# A nanobody against a HicA family toxin

The target was a type II toxin-antitoxin system HicA family toxin from Microbacterium aurum.

Target sequence: MSPLPAQTTRKELIARLRAMGFDGPFAGTGKHPEFMQRGAQTVRLPNKHSQKSDIGRTLLANILRNAGITTIEWEQAG

Starting nanobody, numbered sequentially along the chain like the target: QVQLQESGGGLVQPGGSLRLSCAASGSTSGIRAMGWYRQPPGKQREWVATITSAGGTWYADSVKGRFAISRDNAKNTVYLQMNDLKPEDTAVYYCNAFINGDRSWGQGTQVTVSS

Here is the predicted structure of the unmutated complex.
Amino acid sequence: MSPLPAQTTRKELIARLRAMGFDGPFAGTGKHPEFMQRGAQTVRLPNKHSQKSDIGRTLLANILRNAGITTIEWEQAG
Amino acid sequence: QVQLQESGGGLVQPGGSLRLSCAASGSTSGIRAMGWYRQPPGKQREWVATITSAGGTWYADSVKGRFAISRDNAKNTVYLQMNDLKPEDTAVYYCNAFINGDRSWGQGTQVTVSS
């Protein structure tokens, strides 16, 4: 069984990041997207005008990996 | 509305322990997570620990290995066991709950770690 869903929403991503202790979302500078922050760790958020289901498995995996968040942590934040 | 009531704060010597409690009442269905923040004297409020309805726990680096968050679902109560307390842990500790994308906050309980 895969620990990551086939897709999730931007709202769900933000909610789980907040449960893990991230603050935000904060506005980006200029053309950069919104981000969330926990100490030195930063997560860039997908554009809120992206497609209907918003975040596919590959994009979610990349976001979590870049933030140093495990799939186990993702599941337990839900 | 969710109401949060903290208790268990007090004065303790360095190396000592305290257990904070936070009881949630009111419209508690839909709470996704509960947690603790603290505000040290003259500093901004900072995150301490979170526990989710799925049972996941997270801790700020400054408290890992010393603090433990736990939950009693039957009582809608979250605990923060604080061991090996240090003077820098002195702060007002606030409980919060994440519900429907919003946060509800308690009024805080003072923890003072001093000789």

Nothing was tested at the bench, so all structures and effects on binding are computed predictions.

## Small residues and loop side chains around the interface

The first step, A33M in the binder's CDR1, came out far behind the starting design in the prediction. A33 had only grazed the target's helical residue A19, and with methionine in its place the binder could not be positioned reliably. A light contact does not imply spare room, and the longer side chain probably crowded the helix. The starting design remained the incumbent, meaning the best design so far.

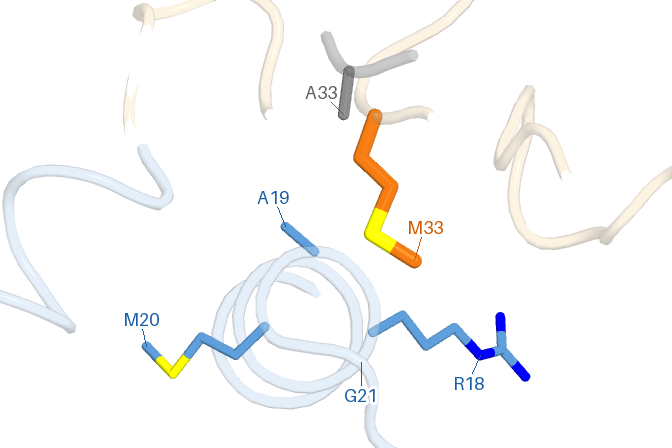
A33M near target residues R18, A19, M20 and G21, with the old side chain gray, the new one orange and the target's residues blue. Throughout, dashed lines are the polar contacts of just the one model drawn; only those that persist from model to model count as bonds in the text.

R103F, in CDR3, finished about level with the incumbent and was not kept. The arginine had brushed the target's F22 and D23. The phenylalanine lay against the target's R18 instead, while the binder's F98 lost its own contact with that residue. One aromatic ring seems to have taken over from another, for no net gain.

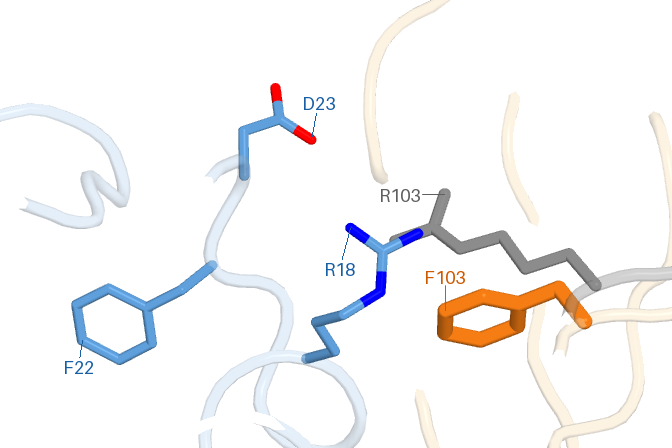
R103F with target residues R18, F22 and D23.

With G56M in CDR2, the design fell far behind in the prediction and was discarded. G56 had been just within reach of the target's Q76, whereas the variant had no dependable binding pose. Glycine takes up little space and allows backbone angles that other residues resist, so methionine may have either obstructed the target or distorted the loop.

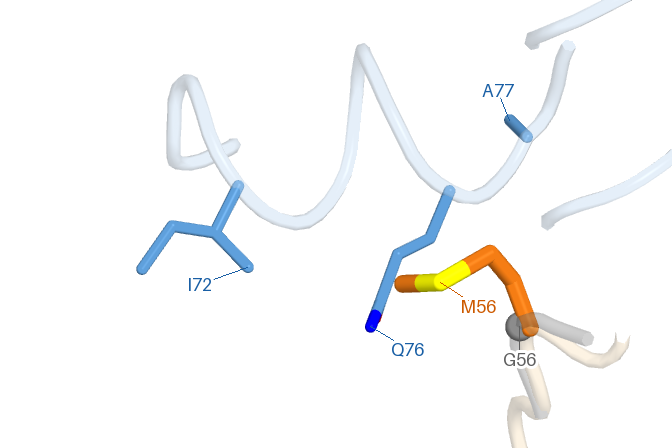
G56M, laid onto the incumbent's pose, with target residues I72, Q76 and A77.

## CDR1 position 32 and the tip of CDR2

The next step paired R32G in CDR1 with A54F in CDR2, and it came out far behind. The binder's R32 had formed a salt bridge with the target's E12, despite lying near the positively charged R16, and A54 had rested against the target's Q76. The variant's placement was too uncertain to read contacts from it. The lost charge pair, the bulky new ring or both could have been responsible.

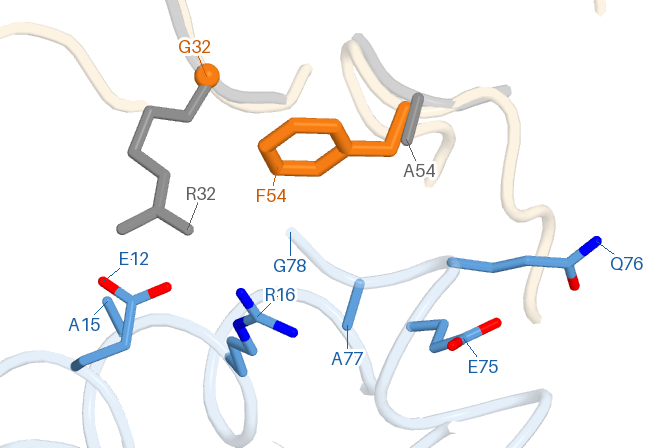
R32G and A54F, laid onto the incumbent's pose, with target residues E12, A15, R16 and E75 through G78.

R32N together with S53A in CDR2 also trailed the incumbent by a wide margin. Asparagine is shorter than arginine and neutral, so it could not preserve the salt bridge to the target's E12. Alanine removed the hydroxyl from a serine that had skimmed the target's G78. Again no trustworthy pose emerged, and the two effects could not be separated. Neither pair of changes was kept.

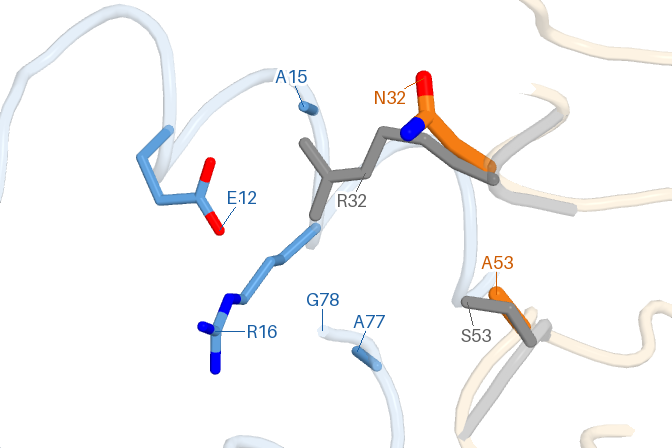
R32N and S53A, laid onto the incumbent's pose, with target residues E12, A15, R16, A77 and G78.

A54K, in CDR2, came out ahead in the prediction. Alanine had touched only the target's Q76. Lysine kept that contact, extended along G78 and formed a salt bridge with E75. Its flexible hydrocarbon stem and positive tip plausibly suited this acidic end of the target, offering both surface contact and charge pairing. The K54 design became the incumbent.

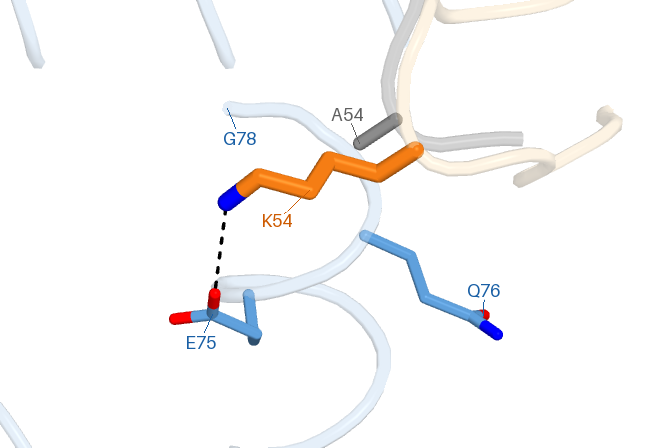
A54K with target residues E75, Q76 and G78.

Combining R32Y with F98T in CDR3 left the design far behind the new incumbent, and both changes were dropped. They removed the charge that had paired with the target's E12 and the ring that had lain against its R18, and the binder's position became uncertain. Every replacement of R32 so far had accompanied a large setback, which suggested that its salt bridge mattered. Each had come with a second change, however, so this remained an inference.

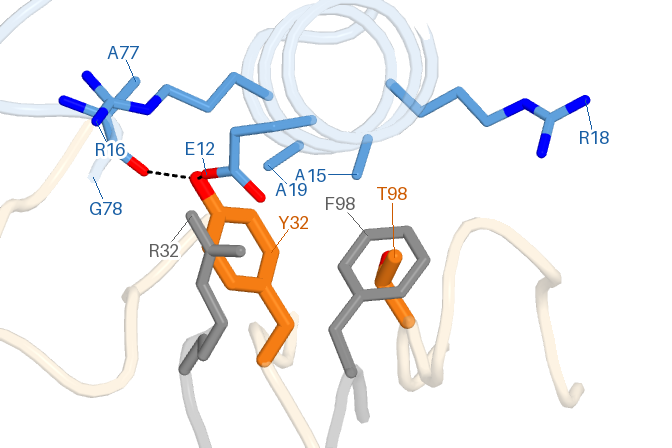
R32Y and F98T with target residues E12, A15, R16, R18, A19, A77 and G78.

In the prediction, S53D in CDR2 came out behind and was set aside. Aspartate, like serine, only skimmed the target's G78, but contacts shifted elsewhere. The binder's framework residue W47 lost touch with the target's M20 and G21, and the binder's T50 lost its hydrogen bond to the backbone of target A19. In exchange, the binder's A33 settled against A19, T50 met M20, and Y37 hydrogen-bonded to the backbone of G21. A negative charge near the target's acidic end may have nudged the binder into a less favorable position.

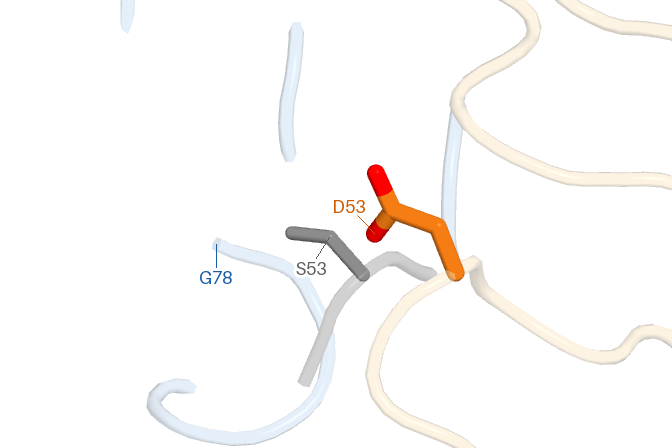
S53D with target residue G78.

S53T, at the same position, moved ahead of the incumbent. Threonine made the same marginal contact with the target's G78, so the contacts did not explain the gain. It retains a neutral hydroxyl and adds a methyl branch, which might have steadied the loop. T53 was carried forward alongside K54.

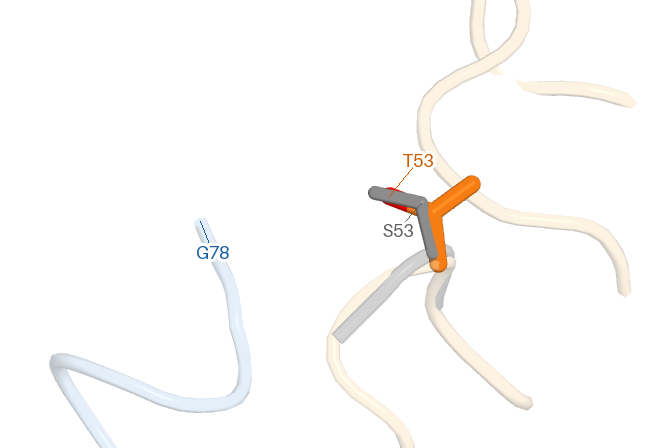
S53T with target residue G78.

## The binder face opposite target R18 and A19

T50S in CDR2 and R103P in CDR3, made together, came out ahead in the prediction. Serine preserved the hydrogen bond from position 50 to the backbone of the target's A19, but gave up threonine's snug contact with that residue. In the incumbent, R103 now lay against the target's R18, bringing two positive charges together, whereas proline made no lasting contact with the target.

Relief of that repulsion was a possible explanation, although phenylalanine had earlier removed the same charge without benefit, in a different background. Neither change was tried alone, so neither could take the credit. Both joined T53 and K54 in the incumbent.

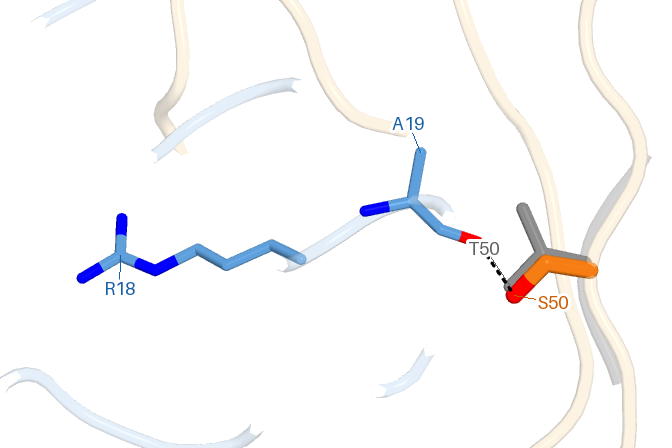
T50S with target residues R18 and A19.

F98A, in CDR3, put the design far behind and was rejected. The phenylalanine ring had lain against the target's R18, whose long stem and flat charged group make a good partner for an aromatic side chain. Alanine made no persistent contact. Because this change was made alone, it showed that position 98 mattered in the prediction, probably because it needed a side chain long enough to reach the target.

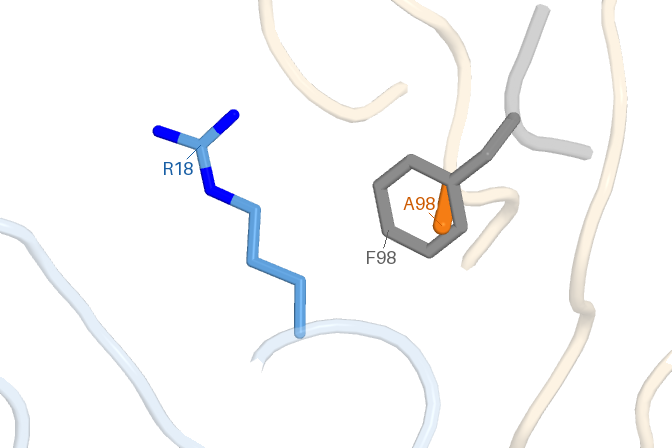
F98A with target residue R18.

The pair T52S in CDR2 and N100T in CDR3 came out behind, leaving the incumbent in place. Serine kept the hydrogen bond to the backbone of the target's Q76 but lost threonine's contact with A77. Position 100 grazed the target's K11 both before and after, and the binder's F98 gained a contact with the target's A19. The missing methyl group at position 52 was a plausible cause, though this step did not isolate it.

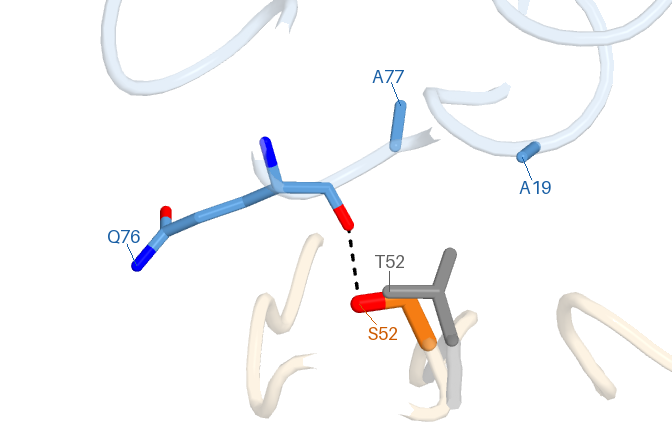
T52S with target residues A19, Q76 and A77.

## The rim of the interface

G30R, in CDR1, made no appreciable difference to the prediction and was not adopted. Neither glycine nor arginine had any sustained contact with the target. The position apparently lay too far from the target for a long, charged side chain to find a partner.

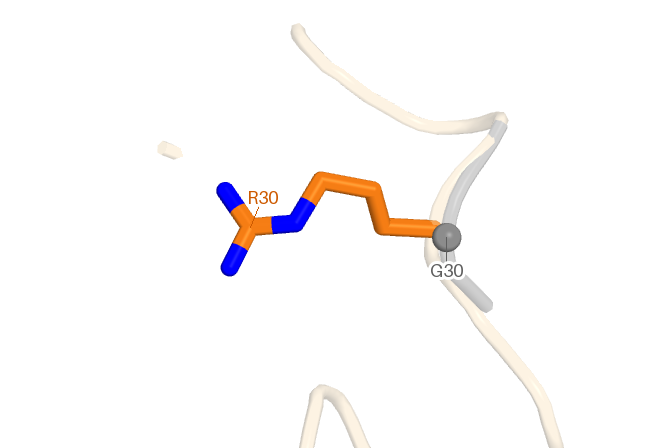
G30R, with no target residue close enough to be drawn.

N100D in CDR3 came out level, so the incumbent stood. Aspartate turned a glancing contact with the target's K11 into a salt bridge, but the backbone of the binder's G101 lost its hydrogen bond to the target's R18. The gain and loss may have cancelled. Exposed salt bridges also compete with water and often contribute less than their appearance suggests.

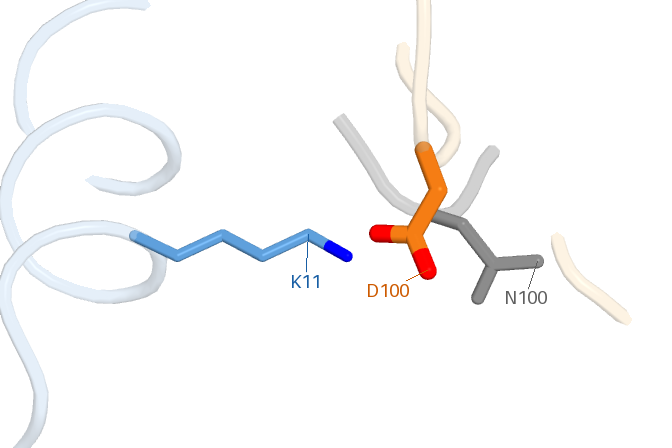
N100D with target residue K11.

The prediction likewise placed N100L alongside the incumbent, and asparagine stayed. Leucine rested against the target's E12 in place of the faint contact with K11. A nonpolar side chain probably gained little on this charged surface. With neutral polar, acidic and hydrophobic residues faring alike, position 100 appeared permissive.

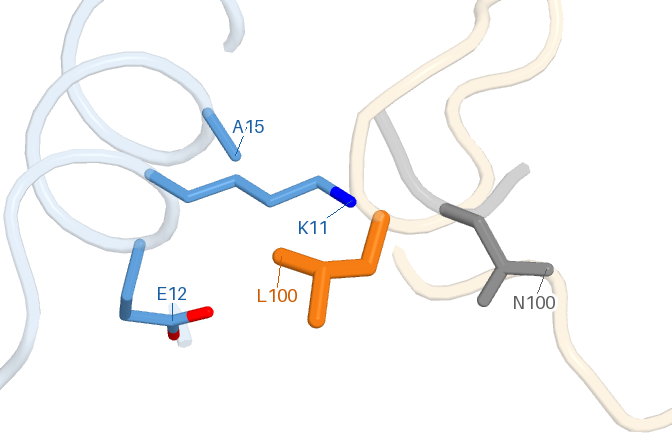
N100L with target residues K11, E12 and A15.

## The aromatic side chains of CDR2 and CDR3

W58Y, in CDR2, came out behind in the prediction and was not retained. Tryptophan had spanned the target's M20, E73, Q76 and A77, and had hydrogen-bonded to E73. Tyrosine still met M20, E73 and A77, and formed hydrogen bonds to the backbone of E73 and A77, but it no longer lay against Q76. The larger indole ring probably covered this patch better, and the new hydrogen bonds did not appear to compensate.

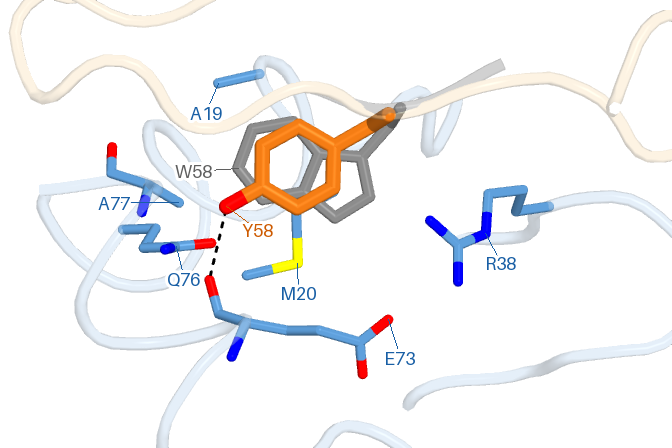
W58Y with target residues A19, M20, R38, E73, Q76 and A77.

F98Q, in CDR3, ended roughly even with the incumbent and did not replace it. Glutamine gave up the ring's contact with the target's R18 and instead hydrogen-bonded to the backbone of its A15. Set beside F98A, this suggested that position 98 needed to reach and engage the target, but could do so through either an aromatic ring or a long polar side chain.

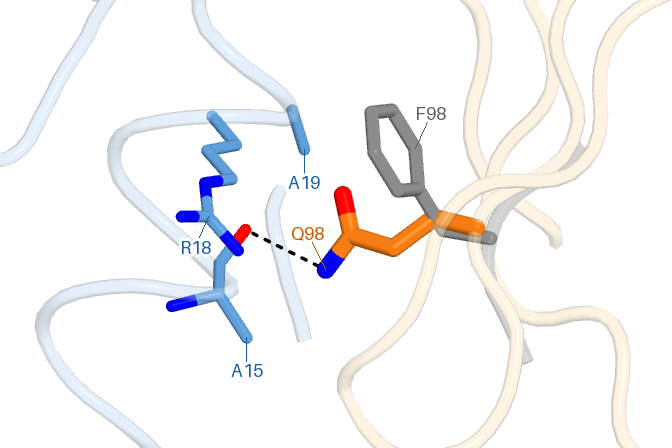
F98Q with target residues A15, R18 and A19.

## What the target wants from a binder

The best design overall carried T50S, S53T, A54K and R103P. It came out far ahead of the starting design in the prediction, and its modelled interface was of moderate confidence.

Final sequence: QVQLQESGGGLVQPGGSLRLSCAASGSTSGIRAMGWYRQPPGKQREWVASITTKGGTWYADSVKGRFAISRDNAKNTVYLQMNDLKPEDTAVYYCNAFINGDPSWGQGTQVTVSS

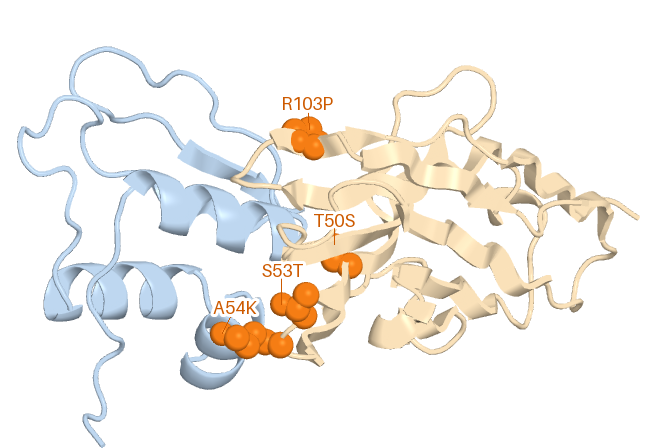
The whole final complex, with the target pale blue, the binder pale orange and the side chains that differ from the start shown as orange spheres.

The predictions favored a broad aromatic surface at the center of the interface. The binder's W58 covered the target's M20, E73, Q76 and A77, and tyrosine was a poorer substitute. The binder's W47 lay against the target's M20, G21 and R38, although it was never varied. Beside these rings, small hydroxyl-bearing side chains bonded to the target's backbone, S50 to A19 and T52 to Q76, with T52 also touching A77.

At the tip of CDR2, the predictions favored threonine at 53 and lysine at 54. K54 still lay against the target's Q76 and G78 in the final model, but its salt bridge with E75 was no longer seen, so that pairing was less certain. In CDR1, they supported keeping R32 opposite the target's E12, with the caveat that it was never changed alone. In CDR3, they favored phenylalanine or glutamine at 98, while the backbone of G101 also bonded to the target's R18. Proline at 103 was supported only in combination with serine at 50.

The predictions argued against methionine in place of the binder's small residues at 33 and 56, aspartate at 53 and alanine at 98. The single changes tried at binder positions 30 and 100 brought no predicted advantage, even when they added a contact.